The starting design was a 118-residue nanobody (VHH) that sat against several strands and an adjoining loop of its target, a GIY-YIG domain-containing protein from Dikarya.

Target sequence: MYKTFLLCKNLFIRPFSTGINKESRIPKGIEKSYYDPINQRTQIRLDNKGKIGVYAWENKINNKIYVGSGDPLYTRISDYYQPWYLESKTGLYIVRSLNKHTMSNFNLHILEYSDS

Starting nanobody: QVQLVESGGGLVRPGGSLRLSCAASGSISSLLSMGWYRQAPGKQRELVARIHYDGHIDYADSVKGRFTISRDNAKNAVYLQMNSLKPEDTAVYYCNARTVRDLSPQYWGQGTQVTVSS

Every structure and binding change here was computed, not measured. Numbering is sequential along each chain, with no antibody scheme applied.

In CDR1, binder L32 rested on target I30 and H109. In CDR2, binder H52, D54 and H56 gathered around target Y35, binder Y53 lay against target P27, I30 and S33, and binder R50 formed a salt bridge with target E58. In CDR3, binder R98 and V100 met target I65 and I30, respectively. Target N63 made hydrogen bonds with binder Y37, R50, R98 and Q106. Each step mutated the parent sequence, meaning the best design up to that point.

Step 1 modeled S29E/L31I in CDR1, which appeared to leave binding about the same. Both original residues had only grazed the target loop around P27. The pose shifted, leaving binder E29 brushing target R14 and binder I31 without a lasting partner. Binder D58 gained a hydrogen bond to target N107 while binder R50 lost its salt bridge, possibly an even trade. The parent stayed.

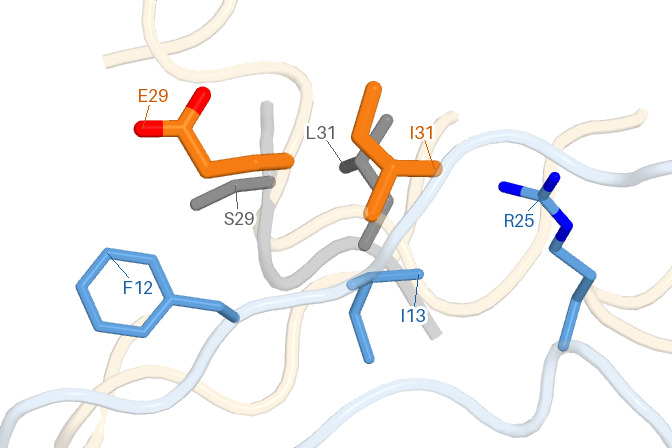
S29E/L31I with target F12, I13 and R25; in the close-ups, old side chains are gray, new ones orange and target residues blue. The close-ups each come from a single predicted structure, whose polar contacts are dashed; only those that persist from model to model count as bonds in the text.

In step 2, the predicted interaction between the target and the L32D/S33D variant was essentially unaffected. In CDR1, binder D32 kept target I30 but lost H109, and the shifted pose put binder D33 and D58 near the likewise negative target E58. Binder D58 also gained a hydrogen bond to target N107, and binder R98 settled against target E58, which may have offset the repulsion. Neither mutation was kept.

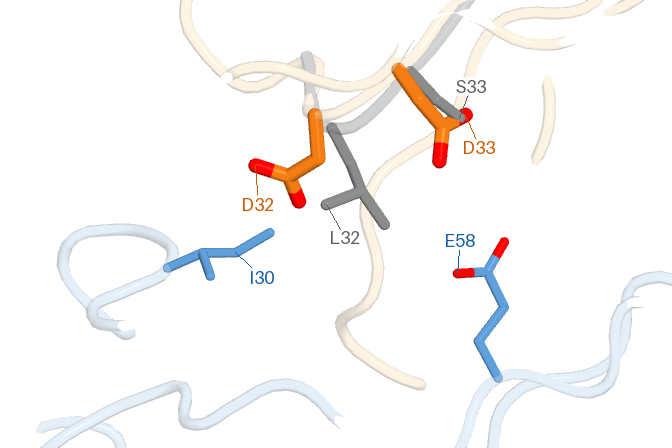
L32D/S33D near target I30 and E58, with the old binder laid onto the new pose.

The way I read the prediction, R98Y in step 3 was a non-event for binding. Like the arginine, this CDR3 tyrosine lay against target N63 and I65 and hydrogen-bonded to the N63 backbone. It exchanged the bond to the N63 side chain for one to the I65 backbone, while binder N96 picked up a bond to target N63. That looked like a comparable way of covering the same strand, and R98 stayed.

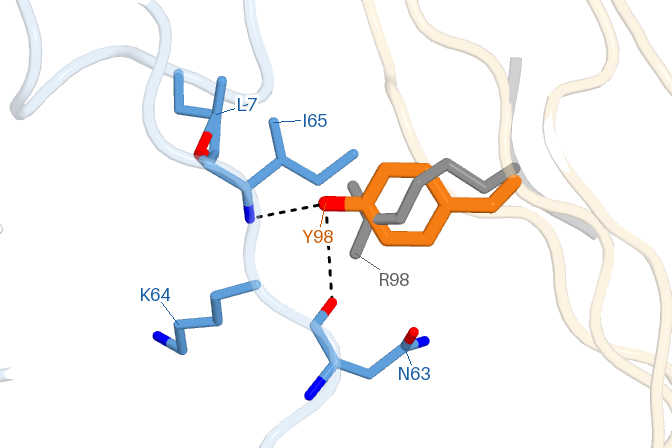
R98Y with target L7, N63, K64 and I65, the old binder superimposed on the new pose.

Relative to the parent sequence, H56T/R98T in step 4 greatly weakened the predicted association. Binder H56 had leaned on target Y35, and binder R98 had engaged target N63 and I65. Threonine may have been too short for those jobs, but the variant could not be placed reliably, and I couldn't divide the blame. Both mutations were dropped.

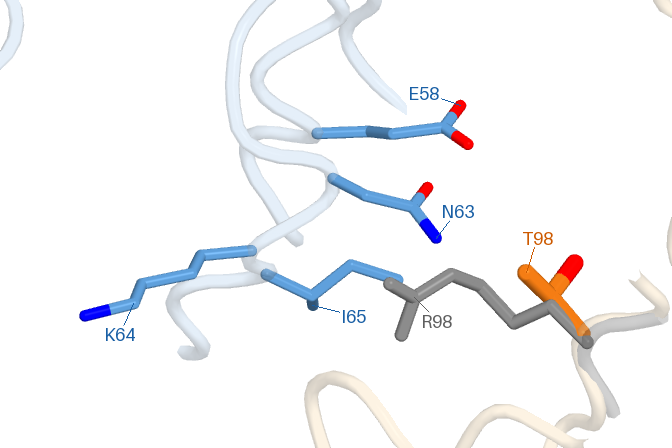
R98T with target E58, N63, K64 and I65, the variant laid onto the earlier design's pose.

As a variant of the parent sequence, H52Y in step 5 was predicted to be a far stronger binder. The CDR2 histidine had touched only target Y35. Tyrosine kept that contact, extended to target E58 and H109, and hydrogen-bonded to target E58 and N107. Its longer reach and terminal hydroxyl seemed well suited to this partly aromatic, partly polar surface. The gain came even though the pose moved, costing binder R50 its salt bridge and binder Y37 its packing against target N63. H52Y became the parent.

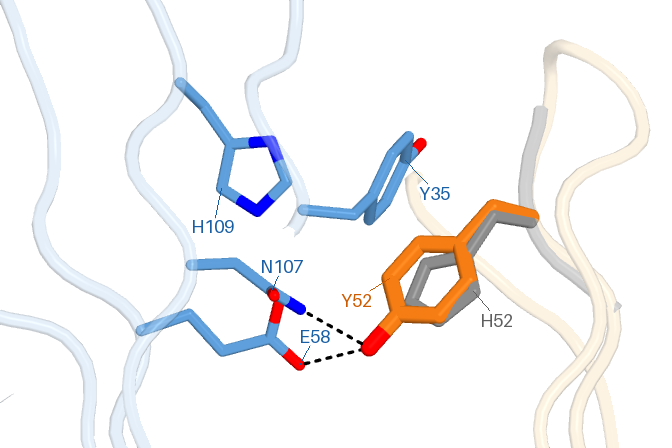
H52Y among target Y35, E58, N107 and H109, with the old binder laid onto the new pose.

Step 6 modeled L31Y/S33Y in CDR1, and the pair appeared to enhance binding. Neither ring did much directly: binder position 31 lost a faint contact with target I30, and binder position 33 gained a faint one with target E58. The benefit may have come through the altered pose, in which binder V100 reached target G29 and binder L103 settled on the hydrophobic target I65 and L111. In exchange, binder R98 and V100 stopped packing against target N63 and L111, respectively, and binder R101 lost a hydrogen bond to the target K28 backbone. I couldn't credit either tyrosine alone; both joined H52Y in the parent.

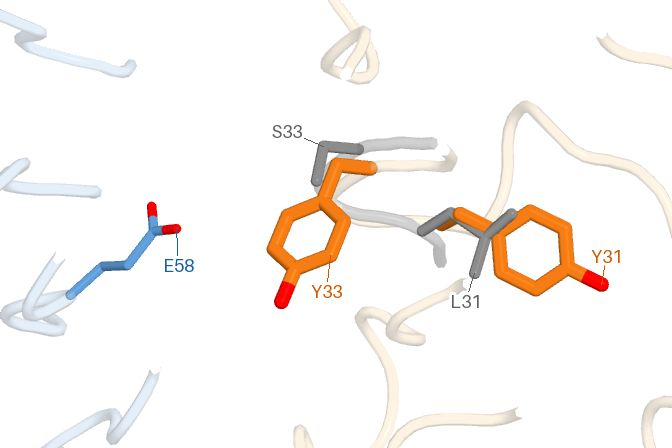
L31Y/S33Y shown with target E58.

In step 7, the computed interaction between the target and the Y53F/L103V variant suffered. Binder F53 still lay against target I30 and S33 but, lacking a hydroxyl, lost the hydrogen bonds to that serine's backbone and side chain. In CDR3, the shorter V103 let go of target I65 and L111, although binder V100 and R101 moved onto L111. Either loss could have contributed, and the pair was discarded.

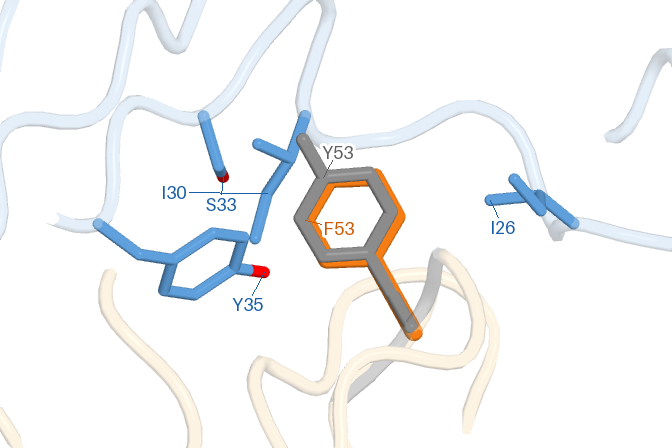
Y53F with target I26, I30, S33 and Y35, the old binder superimposed on the new pose.

As I saw it, Y53S/L103F in step 8 was a large loss for predicted binding. Binder S53 merely skimmed target I30 and made none of the tyrosine's hydrogen bonds, while binder F103 failed to take over the leucine's hold on target I65 and L111. The steeper drop than in step 7 suggested that the ring at position 53 mattered too, though position 103 also differed. The parent stood.

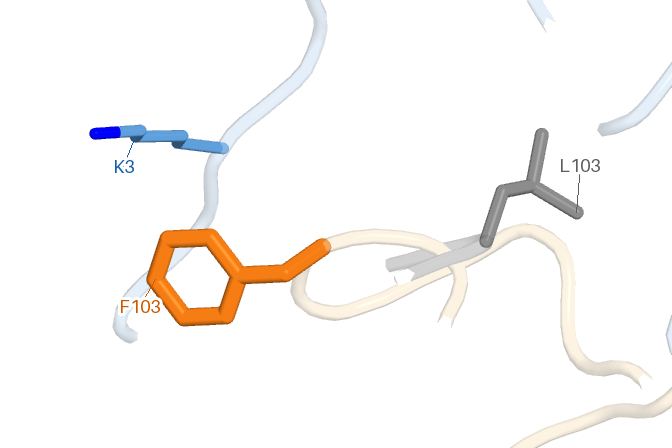
L103F with target K3, the old binder laid onto the new pose.

Relative to the parent sequence, S104G in step 9 did not appreciably alter the modeled association. Removing this CDR3 side chain ended its contact with target I13, and in the adjusted pose binder Q106 came to rest on target N63. The I13 contact looked dispensable, but with nothing gained, S104 stayed.

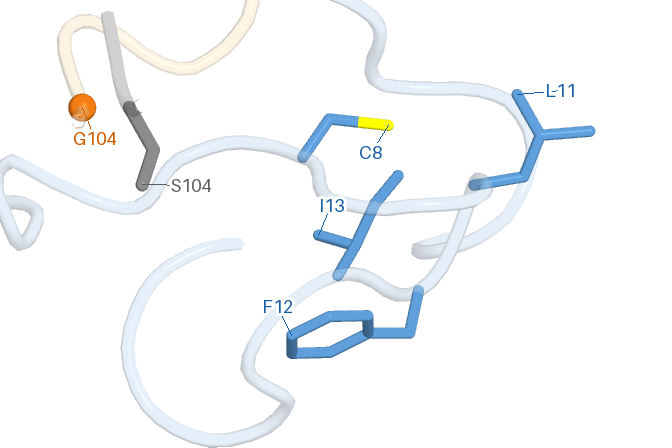
S104G with target C8, L11, F12 and I13.

As a variant of the parent sequence, D54Y/S104G in step 10 was predicted to be a much weaker binder. Binder D54 had both packed against and hydrogen-bonded to target Y35, and no trustworthy pose emerged to show what replaced that. Since S104G alone had been harmless, D54Y was the likely cause, perhaps because a bulky ring did not fit where the small carboxylate had sat in CDR2. Neither was carried forward.

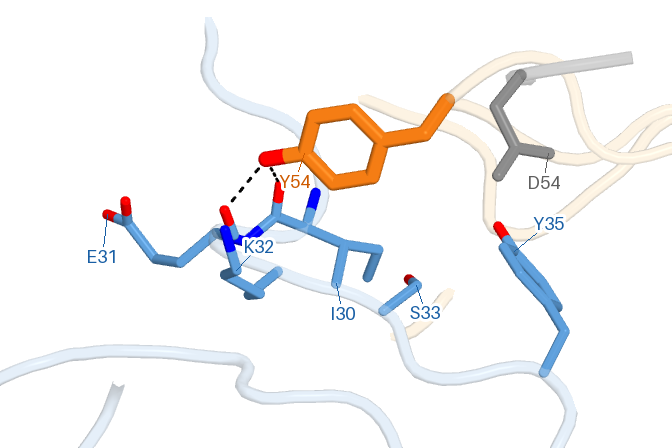
D54Y with target I30, E31, K32, S33 and Y35.

Step 11 modeled L32V, which appeared to impair binding. Binder L32 had spanned target I30 and H109, whereas valine, one carbon shorter, reached only I30. Binder S104 also slipped off target I13 as the pose changed. Being hydrophobic was apparently not enough at this spot without leucine's reach or shape, so L32 was retained.

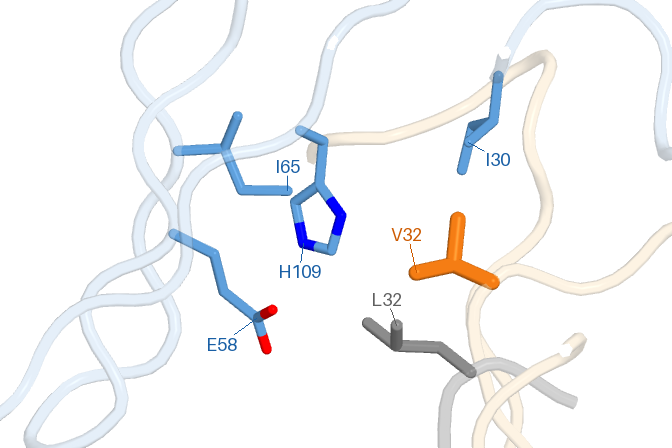
L32V with target I30, E58, I65 and H109.

In step 12, the predicted interaction between the target and the D58V variant was largely unaffected. Binder D58, in CDR2, had only brushed target K60, and valine found no consistent partner. The pose held, although binder S104 lost target I13. I inferred that this peripheral charge contributed little, even with a lysine nearby. The parent was unchanged.

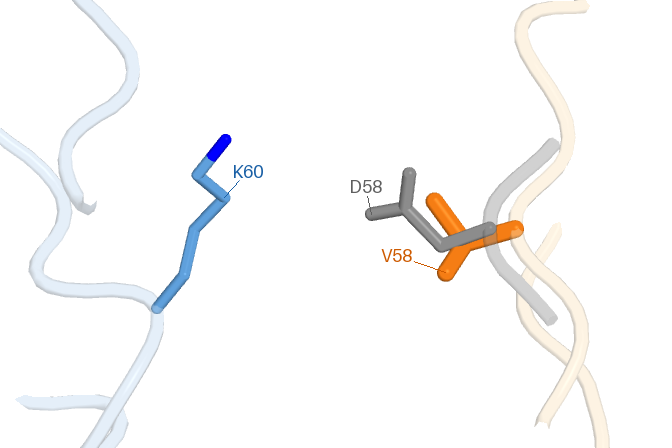
D58V shown with target K60.

By my reading, L32H/L103Y in step 13 was a major loss for computed binding. Binder H32 kept target I30 and H109 and added a hydrogen bond to H109. Binder Y103 stayed on target L111 but traded target I65 for F12 and P27. Elsewhere, binder Q106 gained target N63 and binder S104 lost target I13. These contacts did not explain so large a drop, and the pair was rejected.

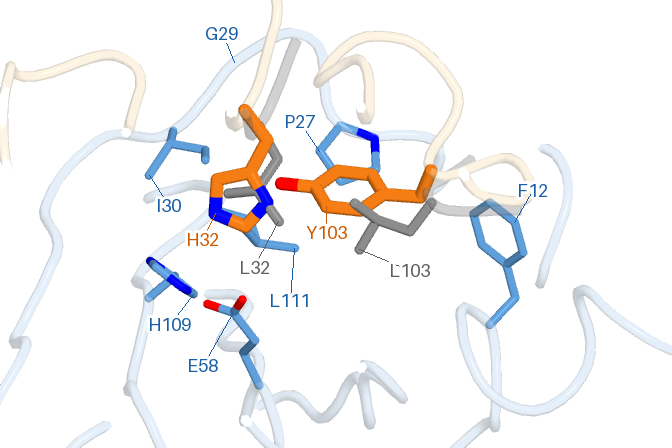
L32H/L103Y with target F12, P27, G29, I30, E58, H109 and L111.

Relative to the parent sequence, L32H alone in step 14 weakened the predicted association. Histidine again matched leucine's packing partners and hydrogen-bonded to target H109, while binder S104 left target I13. Perhaps the flat, polar ring fitted beside target I30 less well than leucine, and the new bond could not compensate. The loss was milder than in step 13, suggesting that L103Y had added to the damage there. L32 stayed.

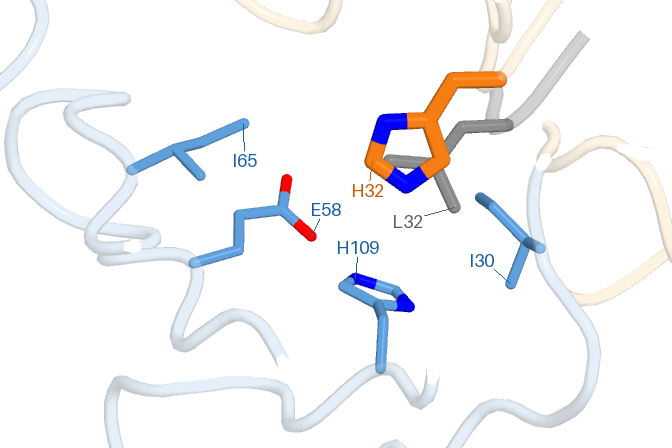
L32H with target I30, E58, I65 and H109.

As a variant of the parent sequence, L103T in step 15 was predicted to bind about equally well. Threonine gave up target I65 and L111, but binder V100 and R101 moved onto L111, with R101 also hydrogen-bonding to its backbone. Contacts with target G29 and I13 lapsed. CDR3 seemed able to rearrange around a smaller residue, which made Y53F my stronger suspect in step 7. The mutation was not adopted.

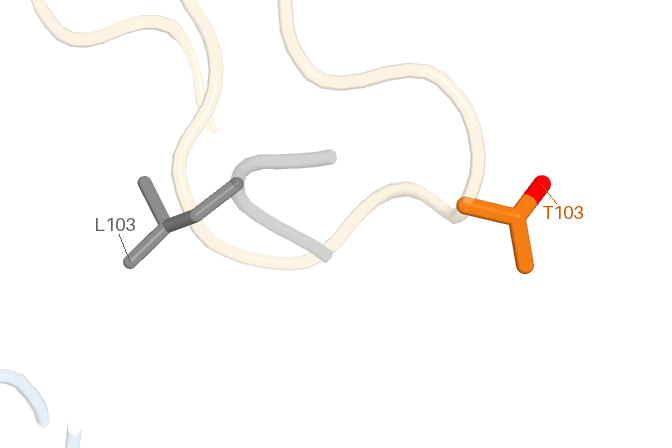
L103T with the old binder laid onto the new pose and no target residue close enough to draw.

Step 16 modeled Y52T, and it appeared to impair binding. Binder T52 still touched target Y35 and even hydrogen-bonded to it, but it no longer reached target E58, N107 or H109. Like the original histidine, it engaged Y35 alone, supporting the idea that tyrosine's value lay in spanning the whole patch. Y52 was kept.

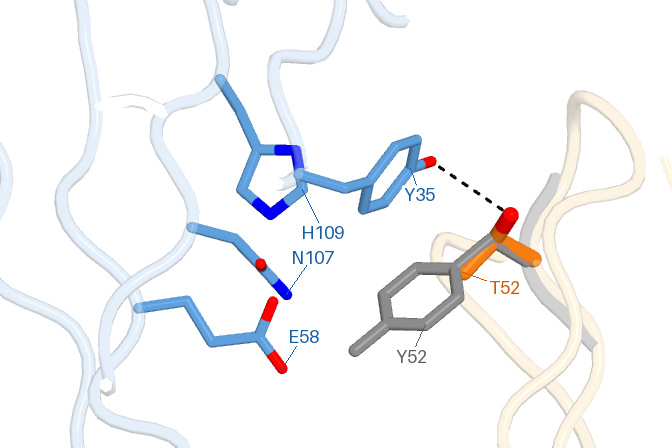
Y52T with target Y35, E58, N107 and H109.

In step 17, the modeled interaction between the target and the S104I variant hardly changed. The isoleucine left target I13 and made only glancing contact with target I65, while binder Q106 settled against target N63. With serine, glycine and isoleucine faring alike, this position seemed to ask little of its side chain. The parent remained.

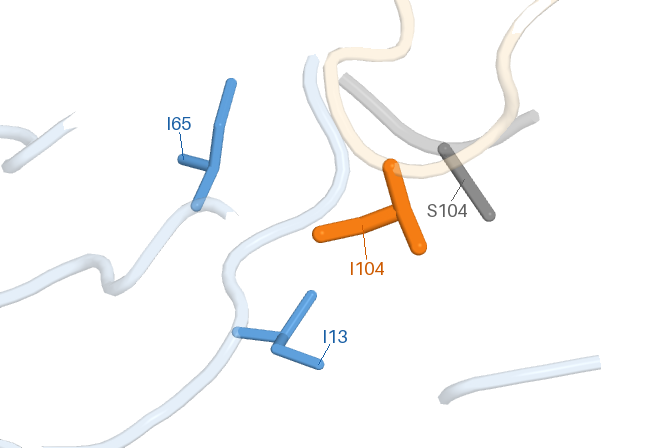
S104I with target I13 and I65, the old binder superimposed on the new pose.

To my eye, Y53D in step 18 was a severe loss for predicted binding. Binder Y53 had covered target I30 and hydrogen-bonded to target S33, whereas aspartate held on to nothing in the shifted pose. A short, charged side chain was presumably a poor partner for an isoleucine and unable to reach where the hydroxyl had been. It was discarded.

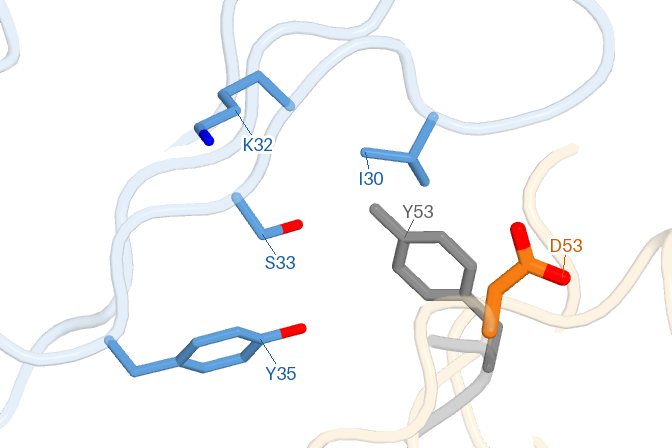
Y53D with target I30, K32, S33 and Y35.

Relative to the parent sequence, Y53I/D54G in step 19 weakened the computed association. Binder I53 preserved packing against target I30 but lost target S33, and binder G54 gave up target Y35 altogether. The drop was smaller than in the variants with serine or aspartate at position 53, possibly because some hydrophobic contact survived. The two mutations' effects could not be separated, and neither was kept.

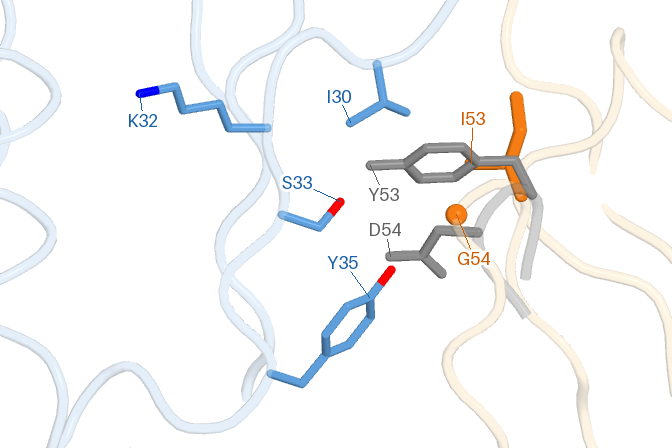
Y53I/D54G with target I30, K32, S33 and Y35.

The best design overall was the one from step 6, carrying L31Y/S33Y/H52Y. It was predicted to bind far better than the start, and its interface was modeled with confidence.

Final nanobody: QVQLVESGGGLVRPGGSLRLSCAASGSISSYLYMGWYRQAPGKQRELVARIYYDGHIDYADSVKGRFTISRDNAKNAVYLQMNSLKPEDTAVYYCNARTVRDLSPQYWGQGTQVTVSS

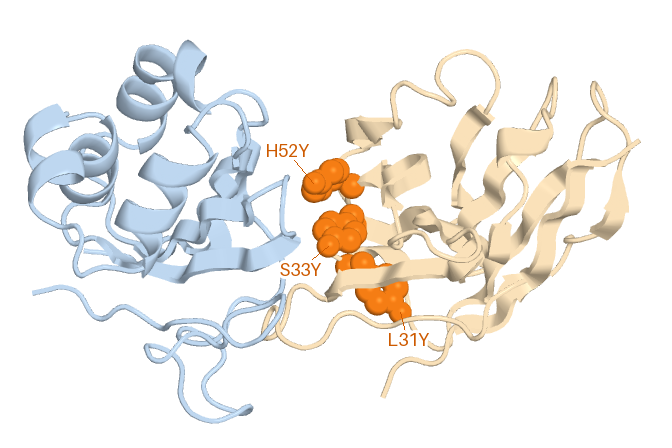
The whole final complex, with the target pale blue, the binder pale orange and the side chains that differ from the start as orange spheres.

For this target, the predictions favored two neighboring CDR2 tyrosines above all. Binder Y52 spanned target Y35, E58, N107 and H109, while binder Y53 covered target I30 and hydrogen-bonded to target S33, each apparently using both ring and hydroxyl. Around them, the predictions favored leucine at binder position 32 to bridge target I30 and H109, and a small polar residue, aspartate, at binder position 54 against target Y35, though that position was only changed in pairs. Binder Y31 and Y33 helped together, probably indirectly. Binder Y37, R50 and R98 supplied hydrogen bonds to target N63, and binder V100 and L103 covered target G29, I30, I65 and L111.

The computed results argued against shortening Y52 or replacing Y53, especially with a small polar or charged residue, and probably against bulky aromatics at binder positions 54 and 103. Valine and histidine at binder position 32 also cost predicted binding, although aspartate had been tolerated there alongside S33D in the starting design. There was more freedom at binder positions 58 and 104, and room for threonine at 103. An added hydrogen bond was no reason by itself to expect tighter binding, so I would preserve the fit around target I30, Y35 and H109 first.